The target is a kinase/pyrophosphorylase from Caulobacteraceae, or possibly one domain of it: MSPGAPRANSPARLATYFHVHLVSDSTGETLNAMAKAVVARFDGVIPIEHIYALVRSEKQMERVLEEIAASPGVVLHTLVDRDLREQLEAGCRELDMPQIAALDPLVGALSRYLGAALSTRVGAQHALDTDYFNRIAALDFAMAHDDGQGTTAQLESA

The starting design is an 86-residue minibinder: GERTAEELWEEMEEVIERAIEKHSGVLVITRRTADDDTPVFYPDPDGDSTIDADDREELFRFMRRRVDNPEAIREALDAFRALLDA

Backbone model:
């Protein structure tokens, strides 16, 4: 009996099944791998994976939302196109389903880290000039309108 | 006598490529449980999605690895053909 096995002397626990919807404008392979890694940190939970690949049109997204409505569960996505992201987010709100832009938190955290590193290299004692901040703000504005999340573009400098 | 998963995927790829010539896109939905891994393919008649050759090759490489049950592939193929005929 290996260490870390379920409690040998405990009554058998029933697995908890839940639906997870993985919405991708490409193959969904990266999103699927990410979801598996995250779910593996939970004991006694088995996902029913729904992978939606090549989601690139409003009509395709309507069908995705129909499928989510038929099997309520958590929604993860890596969509880039702003209109598709907004459509999915609005549909999930209507369905009261949690949805997560899976890469946004990571990009946001990395952007904040890189922003700090850039400030150090530029010599923070000489305040960064207005043109530098204007370039960052313009990129953040473009990314926010494209993906619906404002934090991911703050560190993209020219 | 039955066709292998590889033969069925080859046929599916050919059917999807022909469909793209008419519809410009394809949506793929897969589910995975202990007992169900049948993909579903939908044509996109609106023509506002694009799937180039690299996207198709990557998709089918992923799908071949994910779904290797011939019955599941055959069901998906038959269902997709039915949608194309509708």
């Amino acid at each position: 009996m290996s260490p870390g096995a379920p409690r040998a002397n405990s009554p058998a626990r029933l697995a908890t099944y839940f639906h997870v919807h993985l919405v991708s404008d490409s193959t969904g392979e990266t999103l699927n791998a990410m979801a598996k890694a995250v779910v593996a940190r939970f004991d006694g939970v088995i996902p029913i994976e729904h992978i939606y690949a090549l989601v690139r049109s409003e009509k395709q997204m309507e069908r995705v939302l129909e499928e989510i409505a038929a099997s309520p569960g958590v929604v993860l996505h890596t969509l880039v196109d702003r209109d598709l992201r907004e459509q999915l987010e609005a549909g999930c709100r209507e369905l009261d389903m949690p949805q997560i832009a899976a890469l946004d938190p990571l990009v946001g955290a990395l952007s904040r880290y890189l922003g700090a590193a850039l400030s150090t290299r530029v010599g923070a004692q000489h305040a960064l000039d207005t043109d530098y901040f204007n370039r960052i703000a313009a990129l953040d504005f473009a990314m926010a309108h494209d993906d619906g999340q404002g934090t991911t573009a703050q560190l993209e400098s020219a | 006598g039955e066709r292998t998963a590889e033969e069925l995927w080859e046929e599916m790829e050919e059917v999807i490529e022909r469909a793209i010539e008419k519809h410009s896109g394809v949506l793929v939905i897969t589910r995975r449980t202990a007992d169900d891994d049948t993909p579903v393919f939908y044509p996109d008649p609106d023509g506002d999605s694009t799937i180039d050759a690299d996207d198709r090759e990557e998709l089918f490489r992923f799908m071949r690895r994910r779904v290797d049950n011939p019955e599941a592939i055959r069901e998906a193929l038959d269902a997709f053909r039915a949608l194309l005929d509708a």

The site centres on the target strand from Ile46 to Ala53, with which the binder's first strand pairs through backbone hydrogen bonds. Beside it lie a target loop bearing Arg56, a helix presenting Gln60, Arg63 and Glu67, and a patch around Thr27 and Glu29. All structures and binding changes described here are computed, not measured.

With lysine in place of the binder's Leu27 and proline in place of Arg32, binding would probably be severely compromised. No reliable complex is predicted. Plausibly, lysine suits the target's Gln60, Arg63 and Val64 less well than leucine, while proline lacks the amide hydrogen for strand pairing with target Glu49.

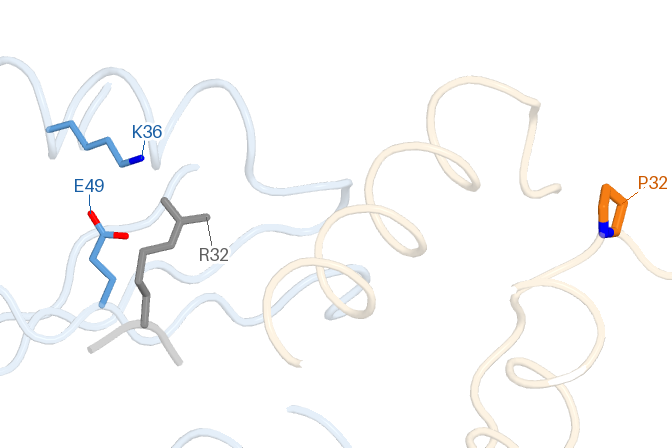
Proline in place of Arg32, overlaid on the earlier pose near Lys36 and Glu49, with the old side chain gray, the new orange and target residues blue. Throughout, dashed lines are the polar contacts of just the one model drawn; the text goes by what most predictions agree on, which may be fewer bonds.

If arginine replaces Val26, glutamine Val28 and valine Asp44, binding is predicted to weaken greatly. Val28 normally pairs with target Ala53 and Asp44 rests against target Gln60, but this mutant cannot be placed with confidence, leaving the cause unresolved.

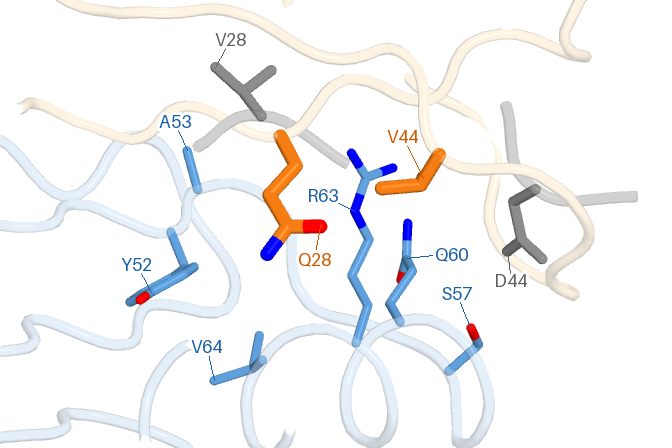
Glutamine in place of Val28 and valine in place of Asp44, near target Ala53 and Gln60.

For aspartate in place of Pro45 and leucine in place of Arg66, predicted binding improves. Leu66, in the second helix, gives up a salt bridge to target Glu49 but still meets target Ile51, a natural partner for a nonpolar side chain. Asp45 grazes the oppositely charged target Lys59, and binder Leu59 gains contact with target Thr27. This mutant becomes the incumbent, the design on which further mutations are made.

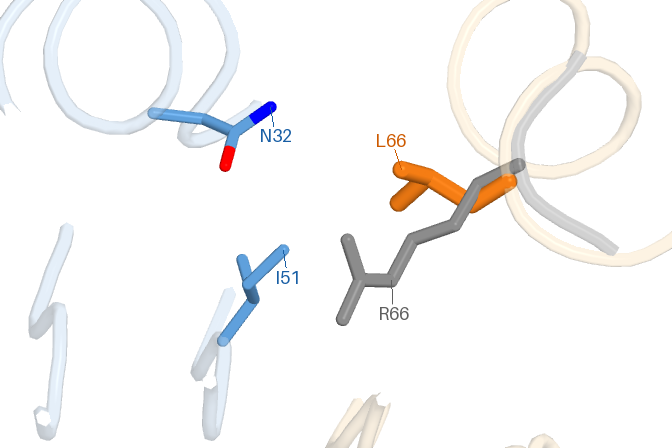
Leucine in place of Arg66, near target Asn32 and Ile51.

With proline in place of Ala34 and glutamate in place of Asp44, binding would probably be compromised. Pro34 reaches target Tyr17 from its loop, but the longer acid at 44, though still against target Gln60, loses a hydrogen bond to target Ser57, which may outweigh the gain.

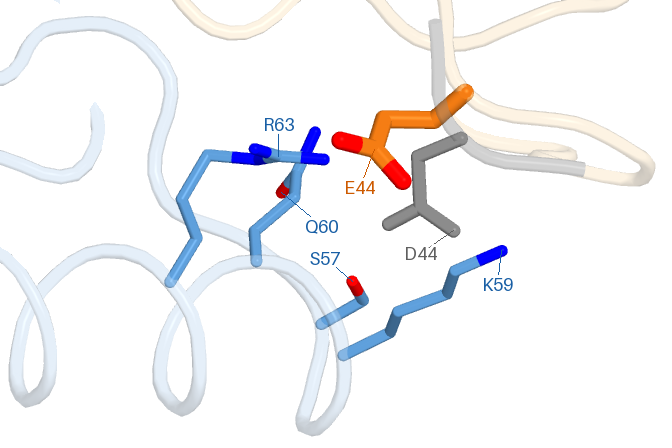
Glutamate in place of Asp44, near target Ser57 and Gln60.

If histidine is introduced in place of Arg32 and arginine in place of Thr33, binding is expected to weaken. His32 removes a positive charge near target Lys36 and touches target Ile48, but loses the backbone bond to target Glu49. Arg33 abandons threonine's contact with that same Ile48, so the end of the paired strand may be fraying.

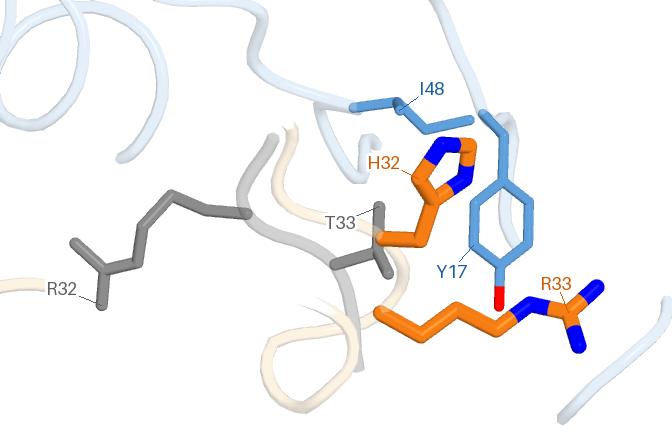
Histidine in place of Arg32 and arginine in place of Thr33, near target Tyr17 and Ile48.

The next mutant has methionine in place of Leu27, isoleucine of Val28, tyrosine of Arg32 and proline of Asp54: modelled binding worsens. The contacts do not explain this, since strand pairing survives and Met27 adds the target's Val55 and Val64. Proline might disturb the second helix.

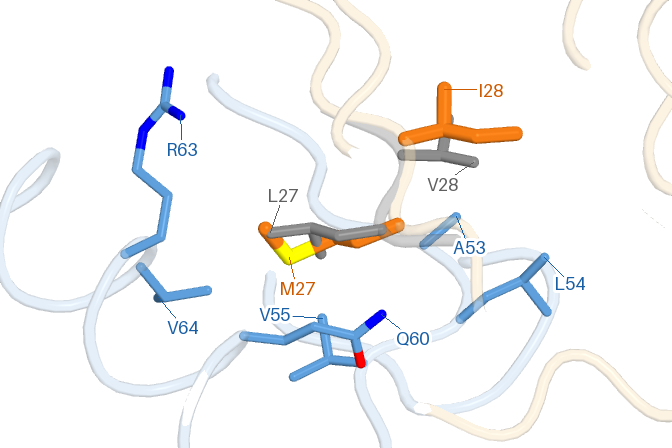
Methionine in place of Leu27 and isoleucine in place of Val28, near target Ala53, Val55 and Val64.

With tryptophan in place of Arg31, asparagine of Asp54 and isoleucine of Leu66, binding would probably suffer badly. The indole spreads beyond target His50 to His19 and Ile48, while binder Thr33 loses target Ile48 and binder Leu27 loses target Gln60. Ile66 only brushes target Ile51. The large ring may gain its contacts at its neighbours' expense.

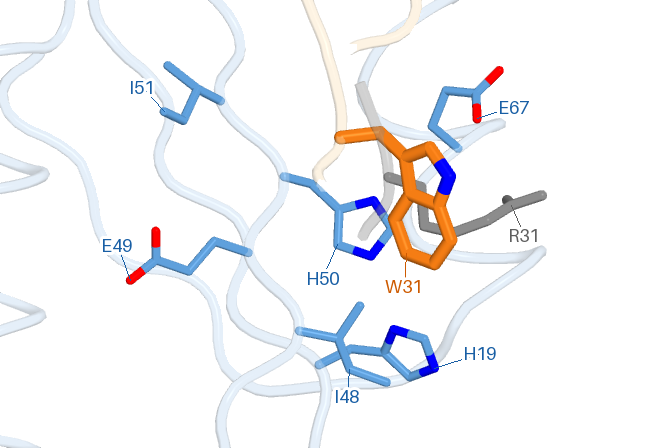
Tryptophan in place of Arg31, near target His19, Ile48 and His50.

If tyrosines stand in place of Val26 and Asp44, binding is predicted to weaken. Tyr26 gains a backbone hydrogen bond to target Gln60, and Tyr44 leaves the target's Ser57 and Gln60 for Arg63. Binder Tyr42 loses that arginine, perhaps through crowding, and although other contacts form, binder Thr33 and Leu59 also lose packing.

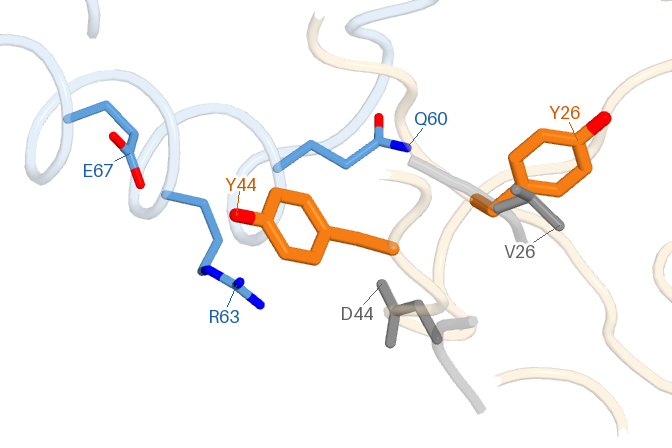
Tyrosines in place of Val26 and Asp44, near target Gln60 and Arg63.

For methionine in place of Leu27, isoleucine of Thr30, proline of Ala34 and valine of Tyr42, computed binding improves. Met27 adds target Val55, Ile30 keeps the backbone bond to target Ile51, and Pro34 settles against target Ile46. The small Val42 largely withdraws from target Arg63, which now forms a salt bridge with binder Asp44. Both nonpolar packing and charge pairing could contribute, and all four mutations pass into the incumbent.

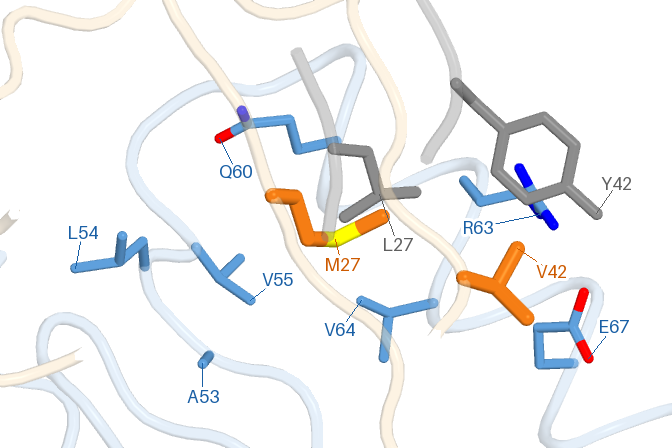
Methionine in place of Leu27 and valine in place of Tyr42, near target Val55 and Arg63.

With tyrosines in place of Arg31 and Asp44, tryptophan in place of Pro34 and histidine of Phe62, binding would probably be impaired. Trp34 finds the target's Lys36, Val39 and Pro47, but the tyrosines surrender salt bridges to its Glu67 and Arg63, and His62 no longer covers its Gly28 and Ile51. New aromatic contacts seem not to repay these losses.

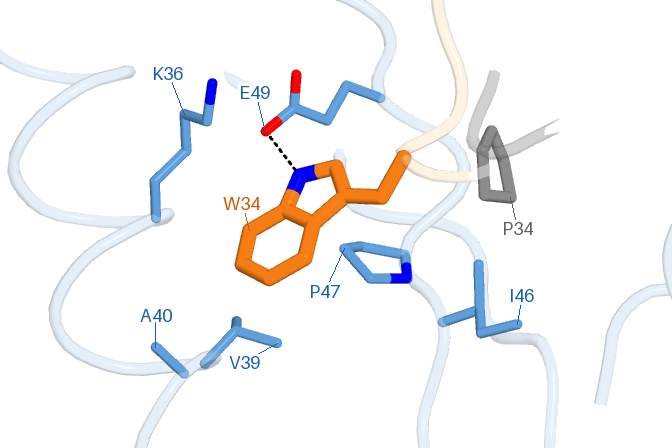
Tryptophan in place of Pro34, near target Lys36, Val39 and Pro47.

If glutamine is introduced in place of Arg32, with glutamates in place of Val40 and Asp44, binding is expected to improve. Gln32 keeps the backbone pairing with target Glu49 and trades a salt bridge to it for a hydrogen bond, presumably relieving repulsion from target Lys36. Glu44 lies along target Arg63 while retaining the salt bridge, and Glu40 makes no lasting contact. The binder's Asp46 and Ser49 gain hydrogen bonds to the target's Ser57 and Gln60, respectively. This mutant is the new incumbent.

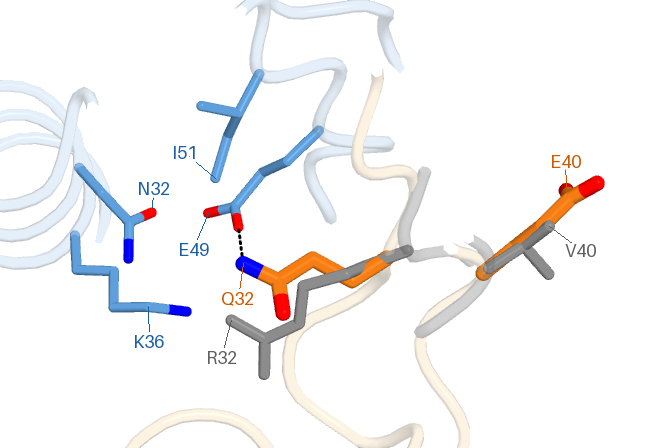
Glutamine in place of Arg32 and glutamate in place of Val40, with target Lys36 and Glu49.

For tyrosine in place of His23 and alanine in place of Glu58, predicted binding worsens sharply. Neither new residue holds the target, and Glu58 only skimmed its Ser26 and Thr27. Yet the binder shifts, bringing its first helix against the target and costing its Glu44 and Asp46 contacts, which suggests an indirect effect.

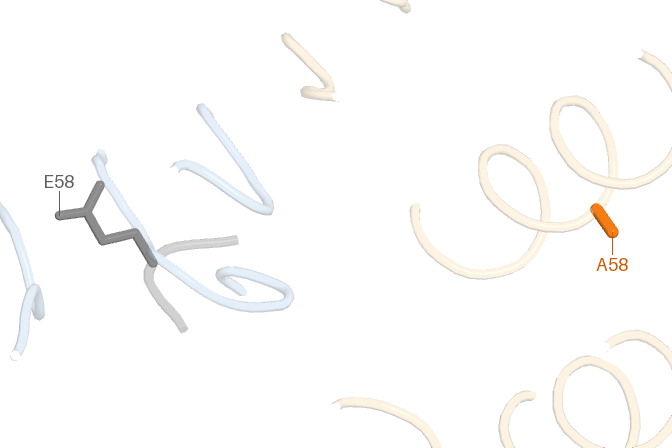
Alanine in place of Glu58, with no target residue near enough to draw.

With glutamate in place of Thr50, alanine of Glu58 and isoleucine of Phe60, binding would probably be about the same, and the incumbent stands. Position 50 bonds to target Arg56 through the backbone, which glutamate preserves, while Ala58 is peripheral and Ile60 makes no steady contact. Alanine at 58 therefore need not be harmful.

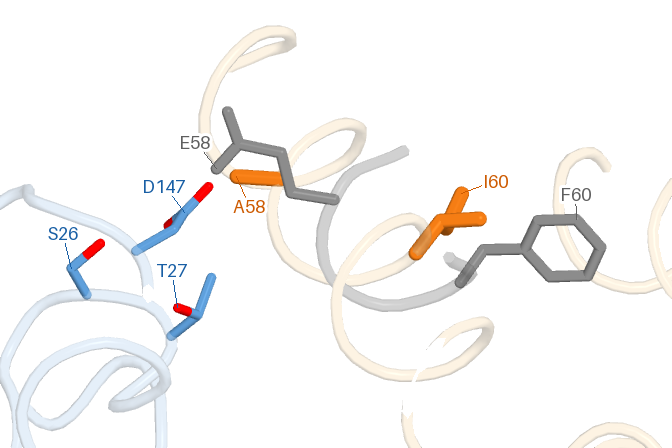
Alanine in place of Glu58 and isoleucine in place of Phe60, with target Ser26, Thr27 and Asp147.

If alanine in place of Glu58 comes with glutamine in place of Leu59, binding is predicted to weaken greatly. Leu59 lightly touched the target's Thr27, Ala53 and Leu54, whereas glutamine sets a polar side chain against that Leu54, a likely mismatch. Binder Gln32 also loses a hydrogen bond to target Glu49.

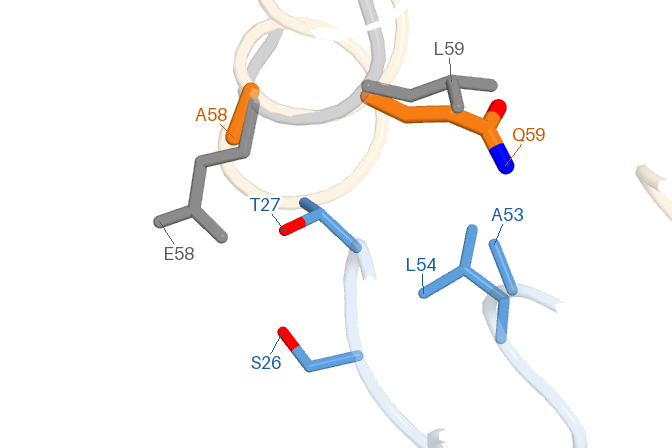
Alanine in place of Glu58 and glutamine in place of Leu59, near target Thr27 and Leu54.

Another mutant has isoleucine in place of Met12, leucine of Ala19 and glutamine of Leu59: modelled binding falls steeply. The first-helix mutations lie off the interface. Gln59 again meets target Leu54, and binder Val28 loses its backbone bond to target Ala53. Suspicion falls on the shared glutamine, although it is not tested alone.

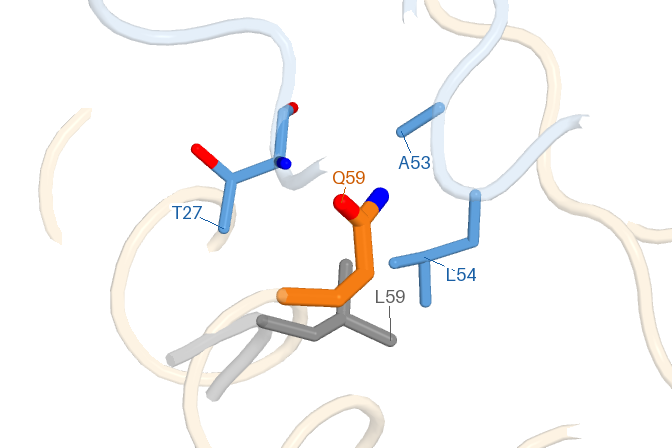
Glutamine in place of Leu59, near target Ala53 and Leu54.

With alanine in place of Trp9, aspartate of Thr50, threonine of Asp52 and isoleucine of the binder's Arg56, binding would probably be compromised. Asp50 retains the backbone bond to target Arg56, and the other positions have no steady target partner. Apart from binder Thr33 leaving target Ile48, the contacts offer little explanation.

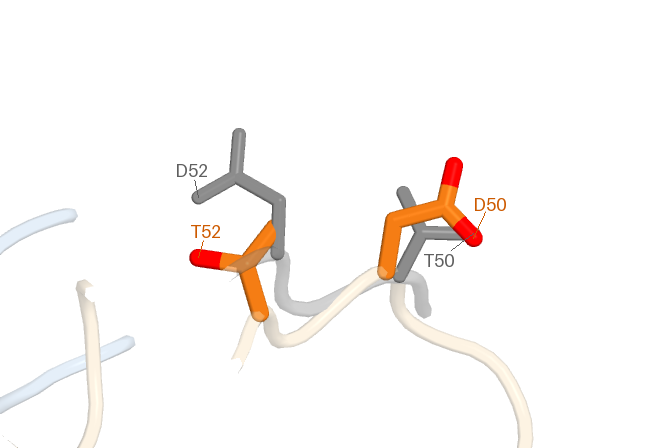
Aspartate in place of Thr50 and threonine in place of Asp52, with no target residue near enough to draw.

If leucine replaces Met27, glutamate Thr50, serine Asp55 and valine Leu66, binding is expected to weaken markedly. Target Arg56 loses the backbone bond from position 50, and its salt bridge to position 55 becomes a hydrogen bond to a neutral serine. Leu27 trades target Val55 for Val64, and Val66 falls out of reach. Since Glu50 was tolerated earlier, the missing charge at 55 is a plausible contributor.

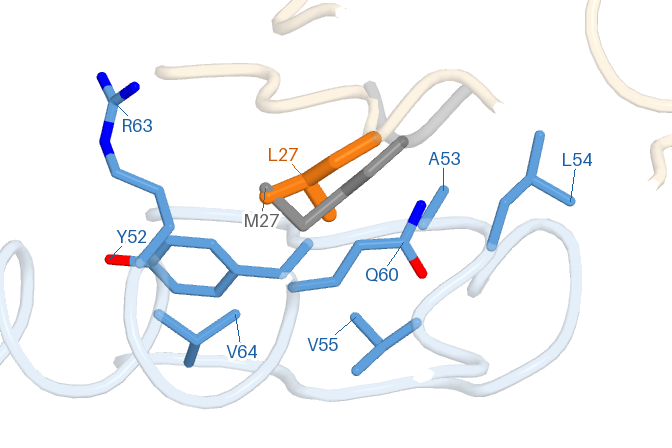
Leucine in place of Met27, near target Val55, Gln60 and Val64.

For isoleucine in place of Met12 and alanines in place of Ile20 and Glu58, computed binding worsens greatly. The binder moves so that its Glu17 and Ala20 meet target Arg56, while its Asp46, Ser49 and Thr50 lose contacts with the target's Gln60 and Arg56. Changed packing of the first helix may underlie the movement.

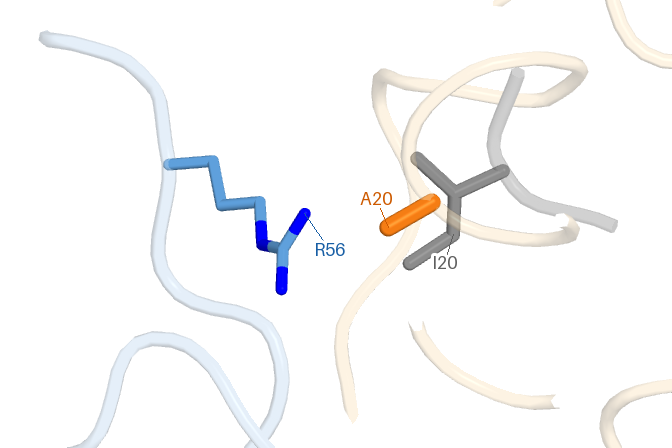
Alanine in place of Ile20, near target Arg56.

The best design overall is thus the incumbent carrying Met27, Ile30, Gln32, Pro34, Glu40, Val42, Glu44, Asp45 and Leu66. Its interface is confidently modelled, and it is predicted to bind far better than the starting design: GERTAEELWEEMEEVIERAIEKHSGVMVIIRQTPDDDTPEFVPEDDGDSTIDADDREELFRFMRRLVDNPEAIREALDAFRALLDA

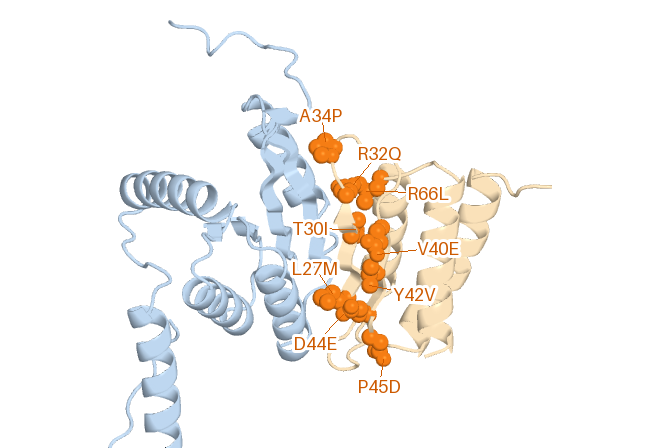
The final complex, with the target pale blue, the binder pale orange and side chains that differ from the start as orange spheres.

Against this target, the predictions favor a strand whose positions 28, 30 and 32 pair with the backbone of target Ala53, Ile51 and Glu49. Nonpolar side chains accompany it: Met27 against target Val55, Ile29 against target Tyr52, Ile30 against target Ile51, and Pro34 against the target's Ile46 and Pro47. A neutral hydrogen-bonding residue appears to suit position 32, and phenylalanine at 62 covers the target's Thr27 to Glu29. Around this core, the favored design matches charges, with Arg31 and Arg65 facing the target's Glu67 and Glu29, and Glu44 and Asp55 facing its Arg63 and Arg56. The polar binder loop from 46 to 50 adds hydrogen bonds.

The predictions argue against proline within the paired strand, aromatic rings replacing the charged residues at 31 and 44, loss of the acid at 55, and glutamine at 59. Mutants that alter the first helix also fare poorly, despite its distance from the incumbent's contacts. Because every mutant carries several mutations, these preferences remain inferences about combinations.